The target is FYVE, RhoGEF and PH domain-containing protein 5-like isoform X1, from Notothenia coriiceps.

Target sequence: MSITQVTVTEEGSISGALQRSKKTKRNWKKLWFLLRDKVLYTYRVQEEKVASESLPLLGFTVKLPEKQWGEEEANVFQLYHKNTLYYSFRAEDTYTAERWVNAMEEATVL

Starting minibinder sequence: QSKEEEEEALKEADDFADFLLIIFANPNFKDKSEFKAAEKKFDEFIRYYRKALKKDKNNKKLSKTFEFYKKFFRKFIASIRKQ

All structures and outcomes here are computed predictions, and none has been measured experimentally.

Is the F76L mutant a stronger or weaker binder than the starting design, which serves as the template?

Prediction: Weaker. Binder Phe76, in helix 3, has no steady target contact, yet with leucine the binder cannot be placed reliably. The ring may support the binder's own fold, but the contacts offer no explanation.

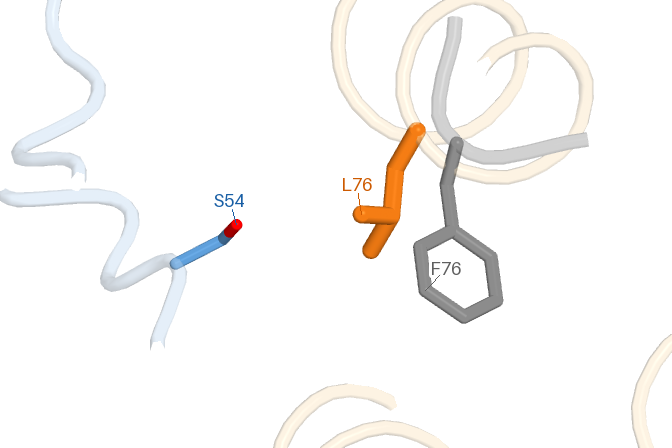
F76L overlaid on the template's pose near target Ser54, with the old side chain gray, the new one orange and target residues blue. Dashes in these pictures mark polar contacts in a single prediction; the description keeps to bonds found in a majority of the models.

Do L21D and F24T together damage the interface?

Prediction: Yes, binding likely suffers. In binder helix 1, Leu21 rests against target Pro56, Phe60 and His81, while Phe24 grazes target Ser54 and Pro56. The mutant has no dependable pose. A carboxylate may be costly on that largely nonpolar patch, though neither substitution is isolated.

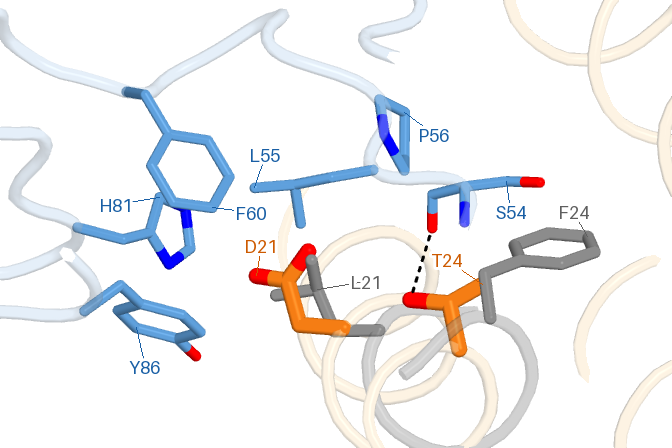
L21D and F24T beside target Ser54, Pro56, Phe60 and His81.

True or false: F68I strengthens binding to the target.

Prediction: False; binding gets weaker. Binder Phe68, in helix 3, lies against target Lys38, Pro56 and Leu58. Isoleucine leaves the docking uncertain, perhaps because a shorter, branched side chain cannot span the surface that the ring covers.

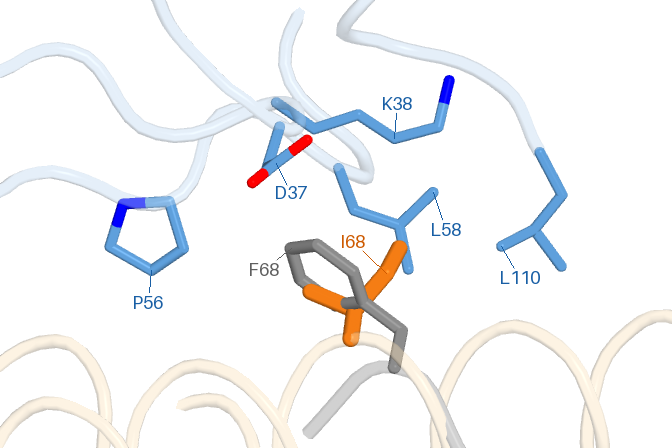
F68I overlaid on the template's pose near target Lys38, Pro56 and Leu58.

Does the mutant with K55R and F68Y bind more strongly or more weakly than the template?

Prediction: More weakly. Binder Lys55, in helix 2, makes no lasting target contact, while F68Y adds a hydroxyl to an interface ring. No reliable complex emerges, and the loss cannot be assigned to either substitution.

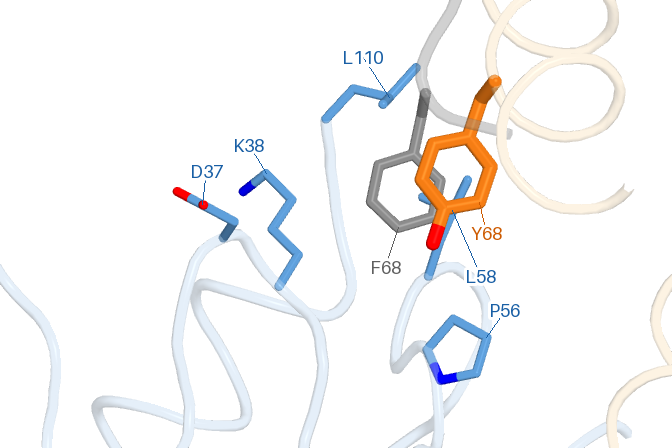
F68Y with target Lys38, Pro56 and Leu58.

Does Q83F harm the interface?

Prediction: No, binding likely holds. Gln83, the binder's last residue, meets target Val50. Phenylalanine could suit that nonpolar neighbour, but the mutant's placement is uncertain, and with no gain the template stays.

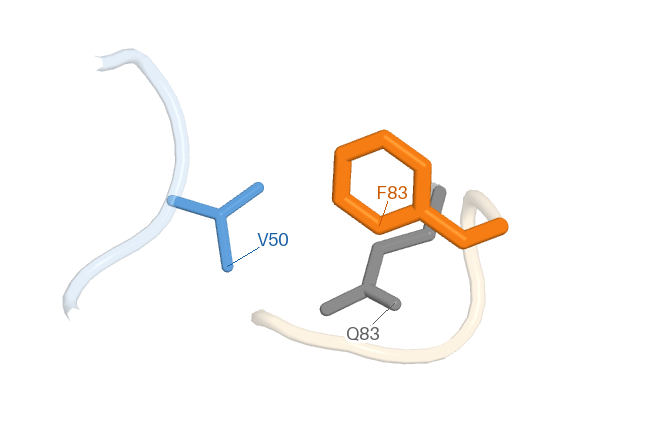
Q83F overlaid on the template's pose near target Val50.

True or false: combining F68Y and F72I strengthens binding.

Prediction: False; binding weakens. Binder Phe72 sits a helical turn from Phe68 and covers target Val39, Ser54 and Pro56. With both rings altered, no convincing pose is found. Lost aromatic surface at 72 is a plausible cause, though the effects are not separated.

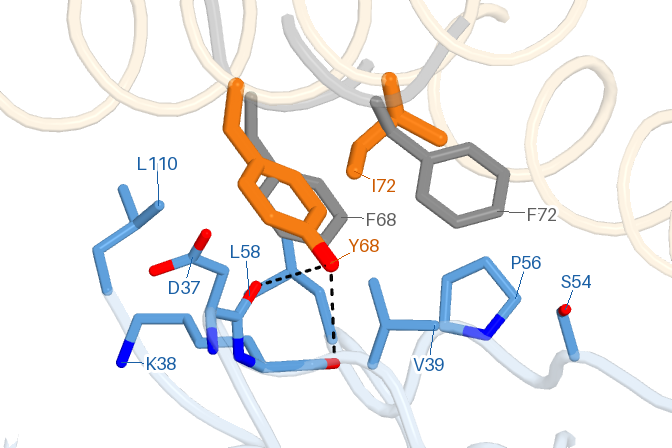
F68Y and F72I with target Lys38, Val39, Ser54, Pro56 and Leu58.

Is the L21R mutant a stronger or weaker binder than the template?

Prediction: Neither, about on par with it. Arginine keeps leucine's contacts with target Phe60 and His81, trades Pro56 for Leu55 and Tyr86, and hydrogen-bonds to the Leu58 backbone. Its long aliphatic stem probably stands in for leucine. The template keeps Leu21.

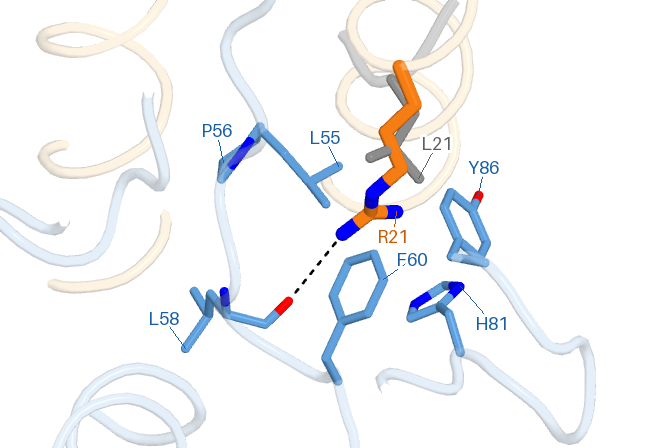
L21R among target Leu55, Leu58, Phe60, His81 and Tyr86.

Is the interface damaged by D14S together with F68Y?

Prediction: Yes, binding likely suffers. Binder Asp14, in helix 1, forms a salt bridge with target Lys82 that neutral serine cannot reproduce. That may contribute, but the mutant's pose is unresolved and F68Y could share the blame.

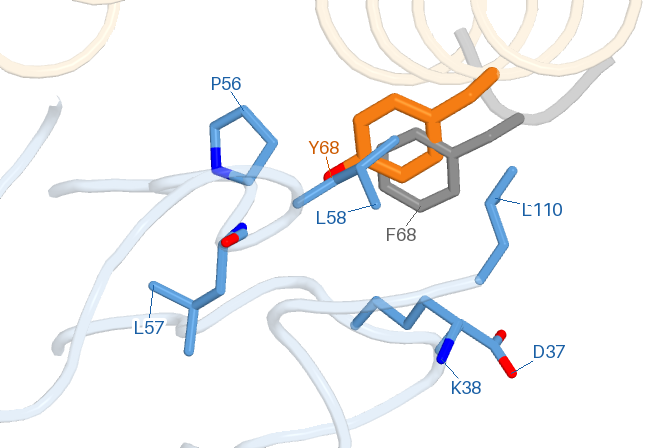
F68Y near target Lys38, Pro56, Leu57 and Leu58.

True or false: F72W with Q83N improves binding.

Prediction: False; binding is essentially unchanged. Tryptophan still covers target Val39 and Pro56, and hydrogen-bonds to Ser54, while the shorter Asn83 only brushes target Val50. Binder Leu21 and Phe24 gain contacts with target Tyr86 and Leu55, respectively. Gains and losses may cancel, and neither substitution is kept.

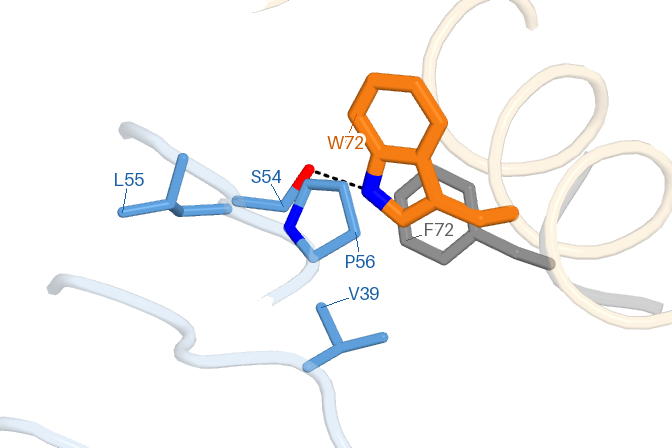
F72W with target Val39, Ser54, Leu55 and Pro56.

Do Y69E and F72Y make a stronger or weaker binder than the template?

Prediction: Weaker. Binder Tyr69, in helix 3, leans on target Leu58, a poor partner for glutamate, and F72Y adds a hydroxyl to the ring against target Val39, Ser54 and Pro56. Either could hurt, and the modelled complex is too uncertain to say which.

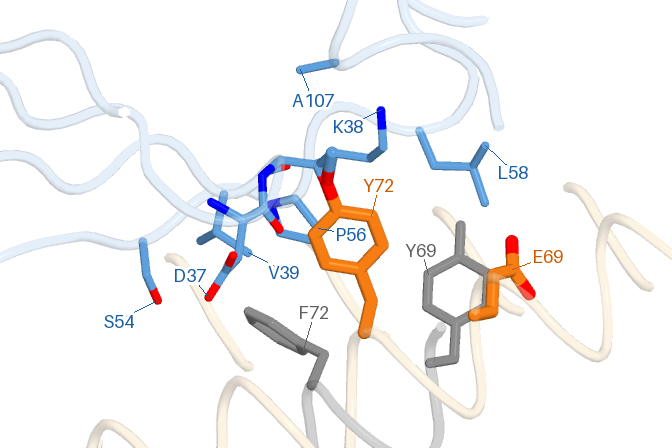
Y69E and F72Y near target Val39, Ser54, Pro56 and Leu58.

Do F24S and Y49E together damage the interface?

Prediction: No, they likely benefit binding greatly. Where binder Phe24 only skimmed target Ser54 and Pro56, Ser24 hydrogen-bonds to the Ser54 backbone. A small polar group seems to suit this target strand. Binder position 49, in helix 2, has no steady target contact before or after, but Glu49 may contribute indirectly. The gain comes despite binder Lys75 approaching the like-charged target Arg36. This mutant becomes the template.

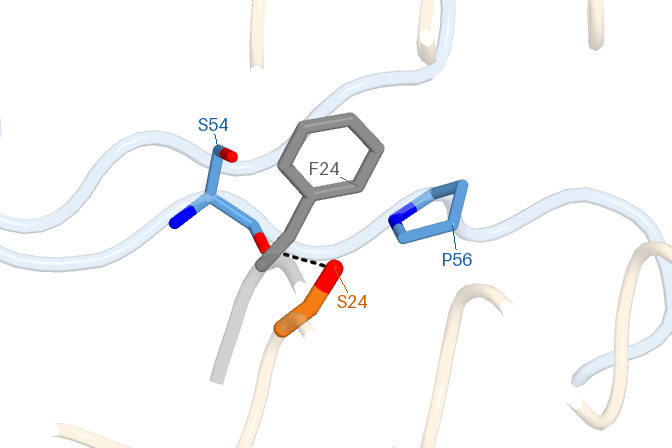
F24S beside target Ser54 and Pro56.

True or false: S24N with F68Q strengthens binding.

Prediction: False; binding gets much weaker. The binder gives up both the serine bonded to target Ser54 and the ring covering target Lys38, Val39, Pro56 and Leu58, and it no longer docks convincingly. Asparagine may fit the backbone less well, and glutamine probably replaces little of the ring's packing.

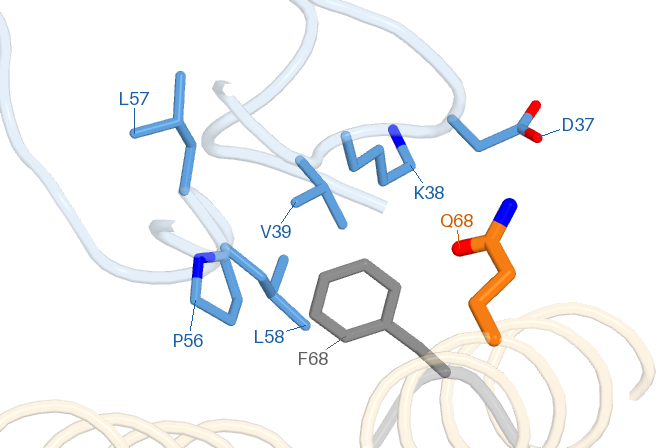
F68Q with target Lys38, Val39, Pro56 and Leu58.

Is the mutant with L21I and F72W a stronger or weaker binder than the template?

Prediction: Much weaker. Ile21 retains leucine's contacts with target Phe60, His81 and Tyr86 but loses Leu55 and Pro56. Trp72 again keeps target Val39 and Pro56 and hydrogen-bonds to Ser54. Since tryptophan was tolerated earlier, isoleucine's different branching is the likelier cause, although that comparison involves another template and partner substitution.

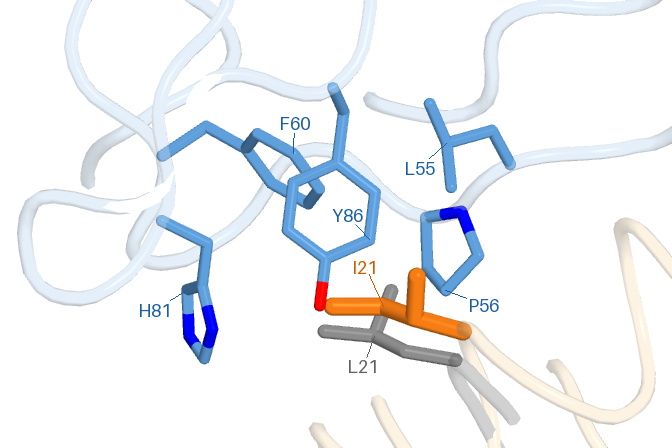
L21I among target Leu55, Pro56, Phe60, His81 and Tyr86.

Does F68I harm the interface of the current template?

Prediction: Yes, binding likely suffers badly. Without the ring against target Lys38, Val39, Pro56 and Leu58, the binder again lacks a trustworthy pose. This single substitution loses on both templates, suggesting that hydrophobicity alone is insufficient and that aromatic shape matters.

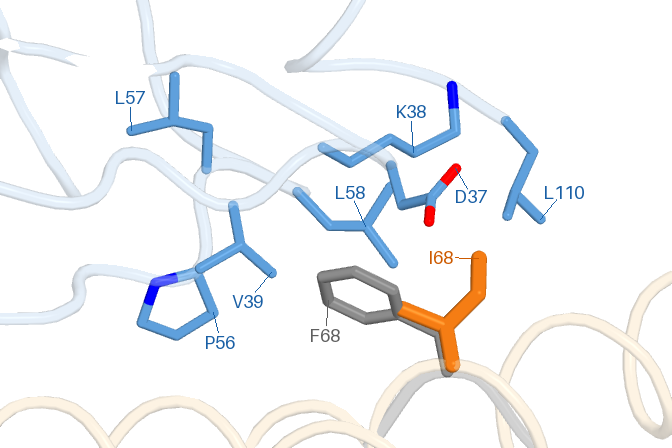
F68I overlaid on the template's pose near target Lys38, Val39, Pro56 and Leu58.

True or false: D14Y strengthens binding to the target.

Prediction: False; binding gets weaker. The salt bridge to target Lys82 gives way to tyrosine resting on target Gly59. Binder Lys61 gains contact with target Leu110, and binder Lys75 moves away from target Arg36, but these changes apparently do not repay the lost charge pair.

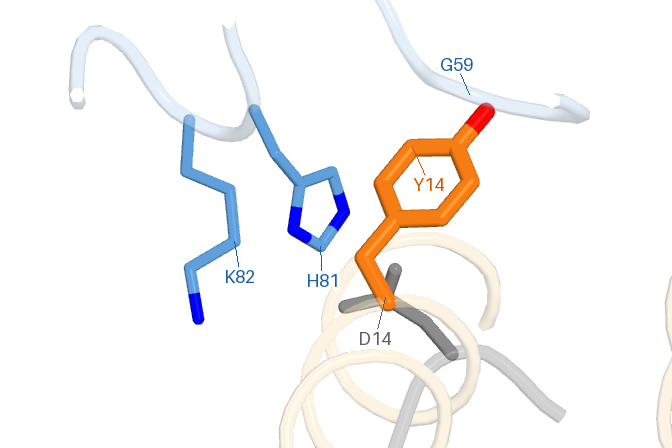
D14Y with target Gly59, His81 and Lys82.

Does T65L give a stronger or weaker binder than the template?

Prediction: Stronger. At this helix 3 position, threonine and leucine both make only glancing contact with target Leu58 and Leu110, so the contacts explain little. Leucine may better suit the helix and its nonpolar neighbours, and binder Lys75 no longer sits near target Arg36. T65L joins the template.

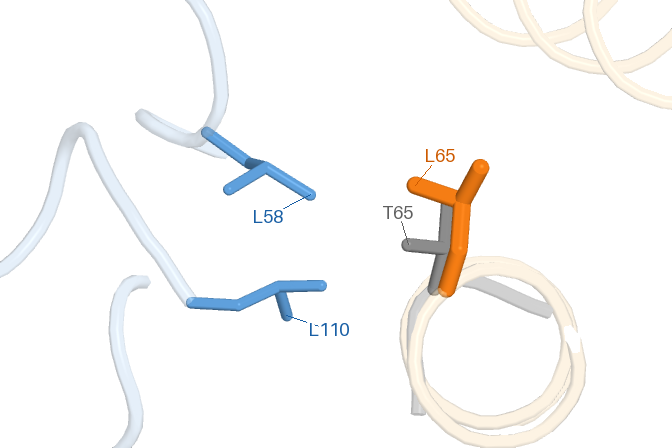
T65L near target Leu58 and Leu110.

Does D14S on its own damage the interface?

Prediction: Yes, binding likely suffers greatly. Serine hydrogen-bonds to target Lys82 in place of aspartate's salt bridge. Binder Asp18 gains packing against that lysine, but binder Ser24 loses its bond to the target Ser54 backbone. Together with D14Y, this suggests that negative charge matters at position 14.

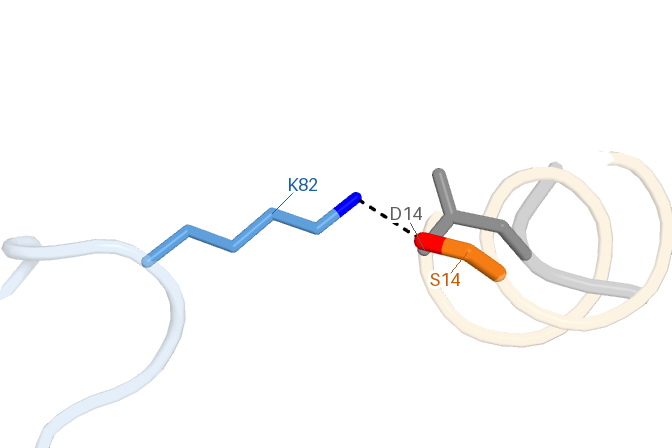
D14S beside target Lys82.

True or false: F68Y with S79I strengthens binding.

Prediction: True, binding improves. Tyr68 preserves the ring's packing against target Lys38, Val39, Pro56 and Leu58, and adds hydrogen bonds to the backbone of Lys38, Leu57 and Leu58. Further along helix 3, Ser79 only brushed target Val50, whereas Ile79 settles against target Tyr41. Binder Lys75 also reaches Tyr41, the binder's own Lys82 meets target Val50, and its Gln83 bonds to the target Ala51 backbone.

Both substitutions enter the template. F68Y appeared in earlier losing pairs, so its value may depend on context, or Ile79 may supply much of the gain.

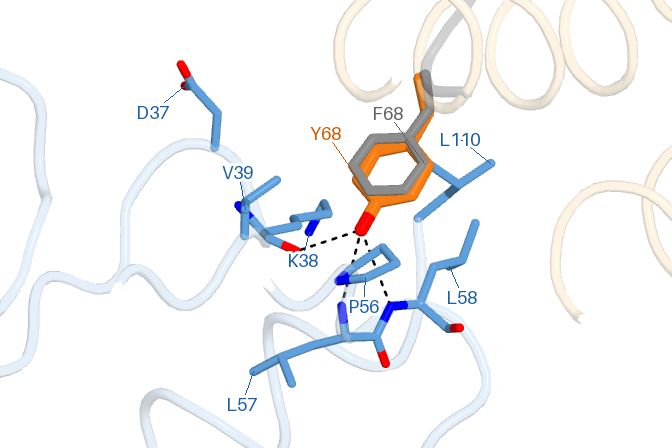
F68Y with target Lys38, Val39, Pro56, Leu57 and Leu58.

Is the mutant with Y69F and K75M a stronger or weaker binder than the template?

Prediction: Much weaker. Phe69 touches target Leu58 as tyrosine did, and Met75 keeps lysine's contact with target Tyr41 while adding Val39. These contacts do not account for the loss. The removed hydroxyl or charge may have a role that packing does not reveal.

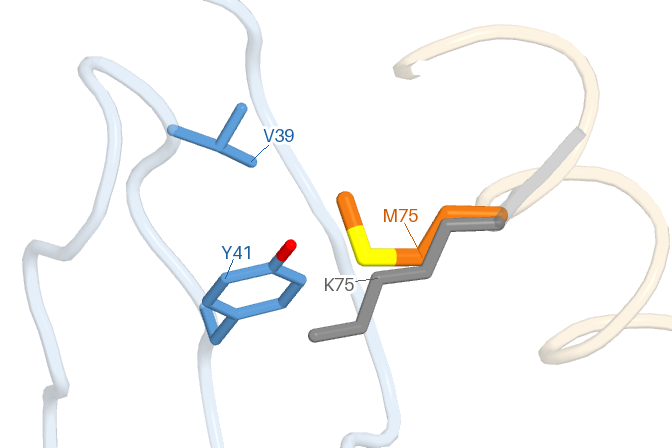
K75M beside target Val39 and Tyr41.

The best design carries F24S, Y49E, T65L, F68Y and S79I. It has a confidently modelled interface and is predicted to bind far better than the start.

Final sequence: QSKEEEEEALKEADDFADFLLIISANPNFKDKSEFKAAEKKFDEFIRYERKALKKDKNNKKLSKLFEYYKKFFRKFIAIIRKQ

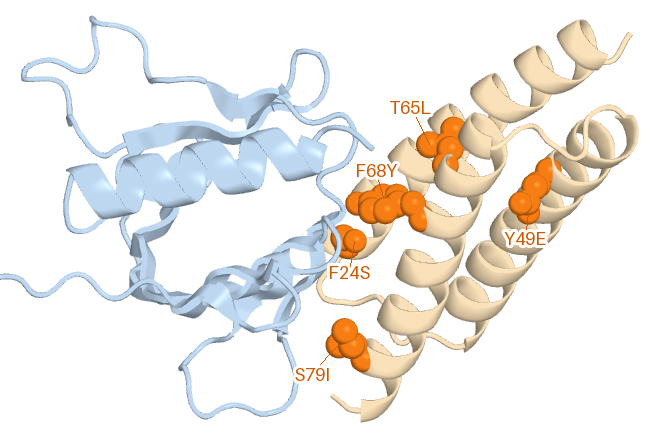
The whole final complex, with the target pale blue, the binder pale orange and side chains that differ from the start as orange spheres.

The predictions favor a binder that surrounds the target's nonpolar stretch at Pro56 and Leu58 with two helices. On helix 1, they favor Asp14 and Asp18 paired with target Lys82, and leucine at 21 against target Pro56, Phe60, His81 and Tyr86, although arginine is tolerated there in the starting design. Serine at 24, introduced alongside Glu49, reaches the target Ser54 backbone.

On helix 3, they favor leucine at 65 near target Leu110 and aromatic rings at 68, 69 and 72 across target Lys38, Val39, Pro56 and Leu58. The best combination has Tyr68 bonding to the target backbone, with Ile79 and Lys75 against target Tyr41.

The predictions argue against removing the charge at binder position 14, the ring at 68, or Phe76 despite its lack of steady target contact. Less certainly, because they come in pairs, the substitutions to avoid include aspartate or isoleucine at 21, asparagine at 24, glutamate at 69, isoleucine or tyrosine at 72, and Y69F with K75M.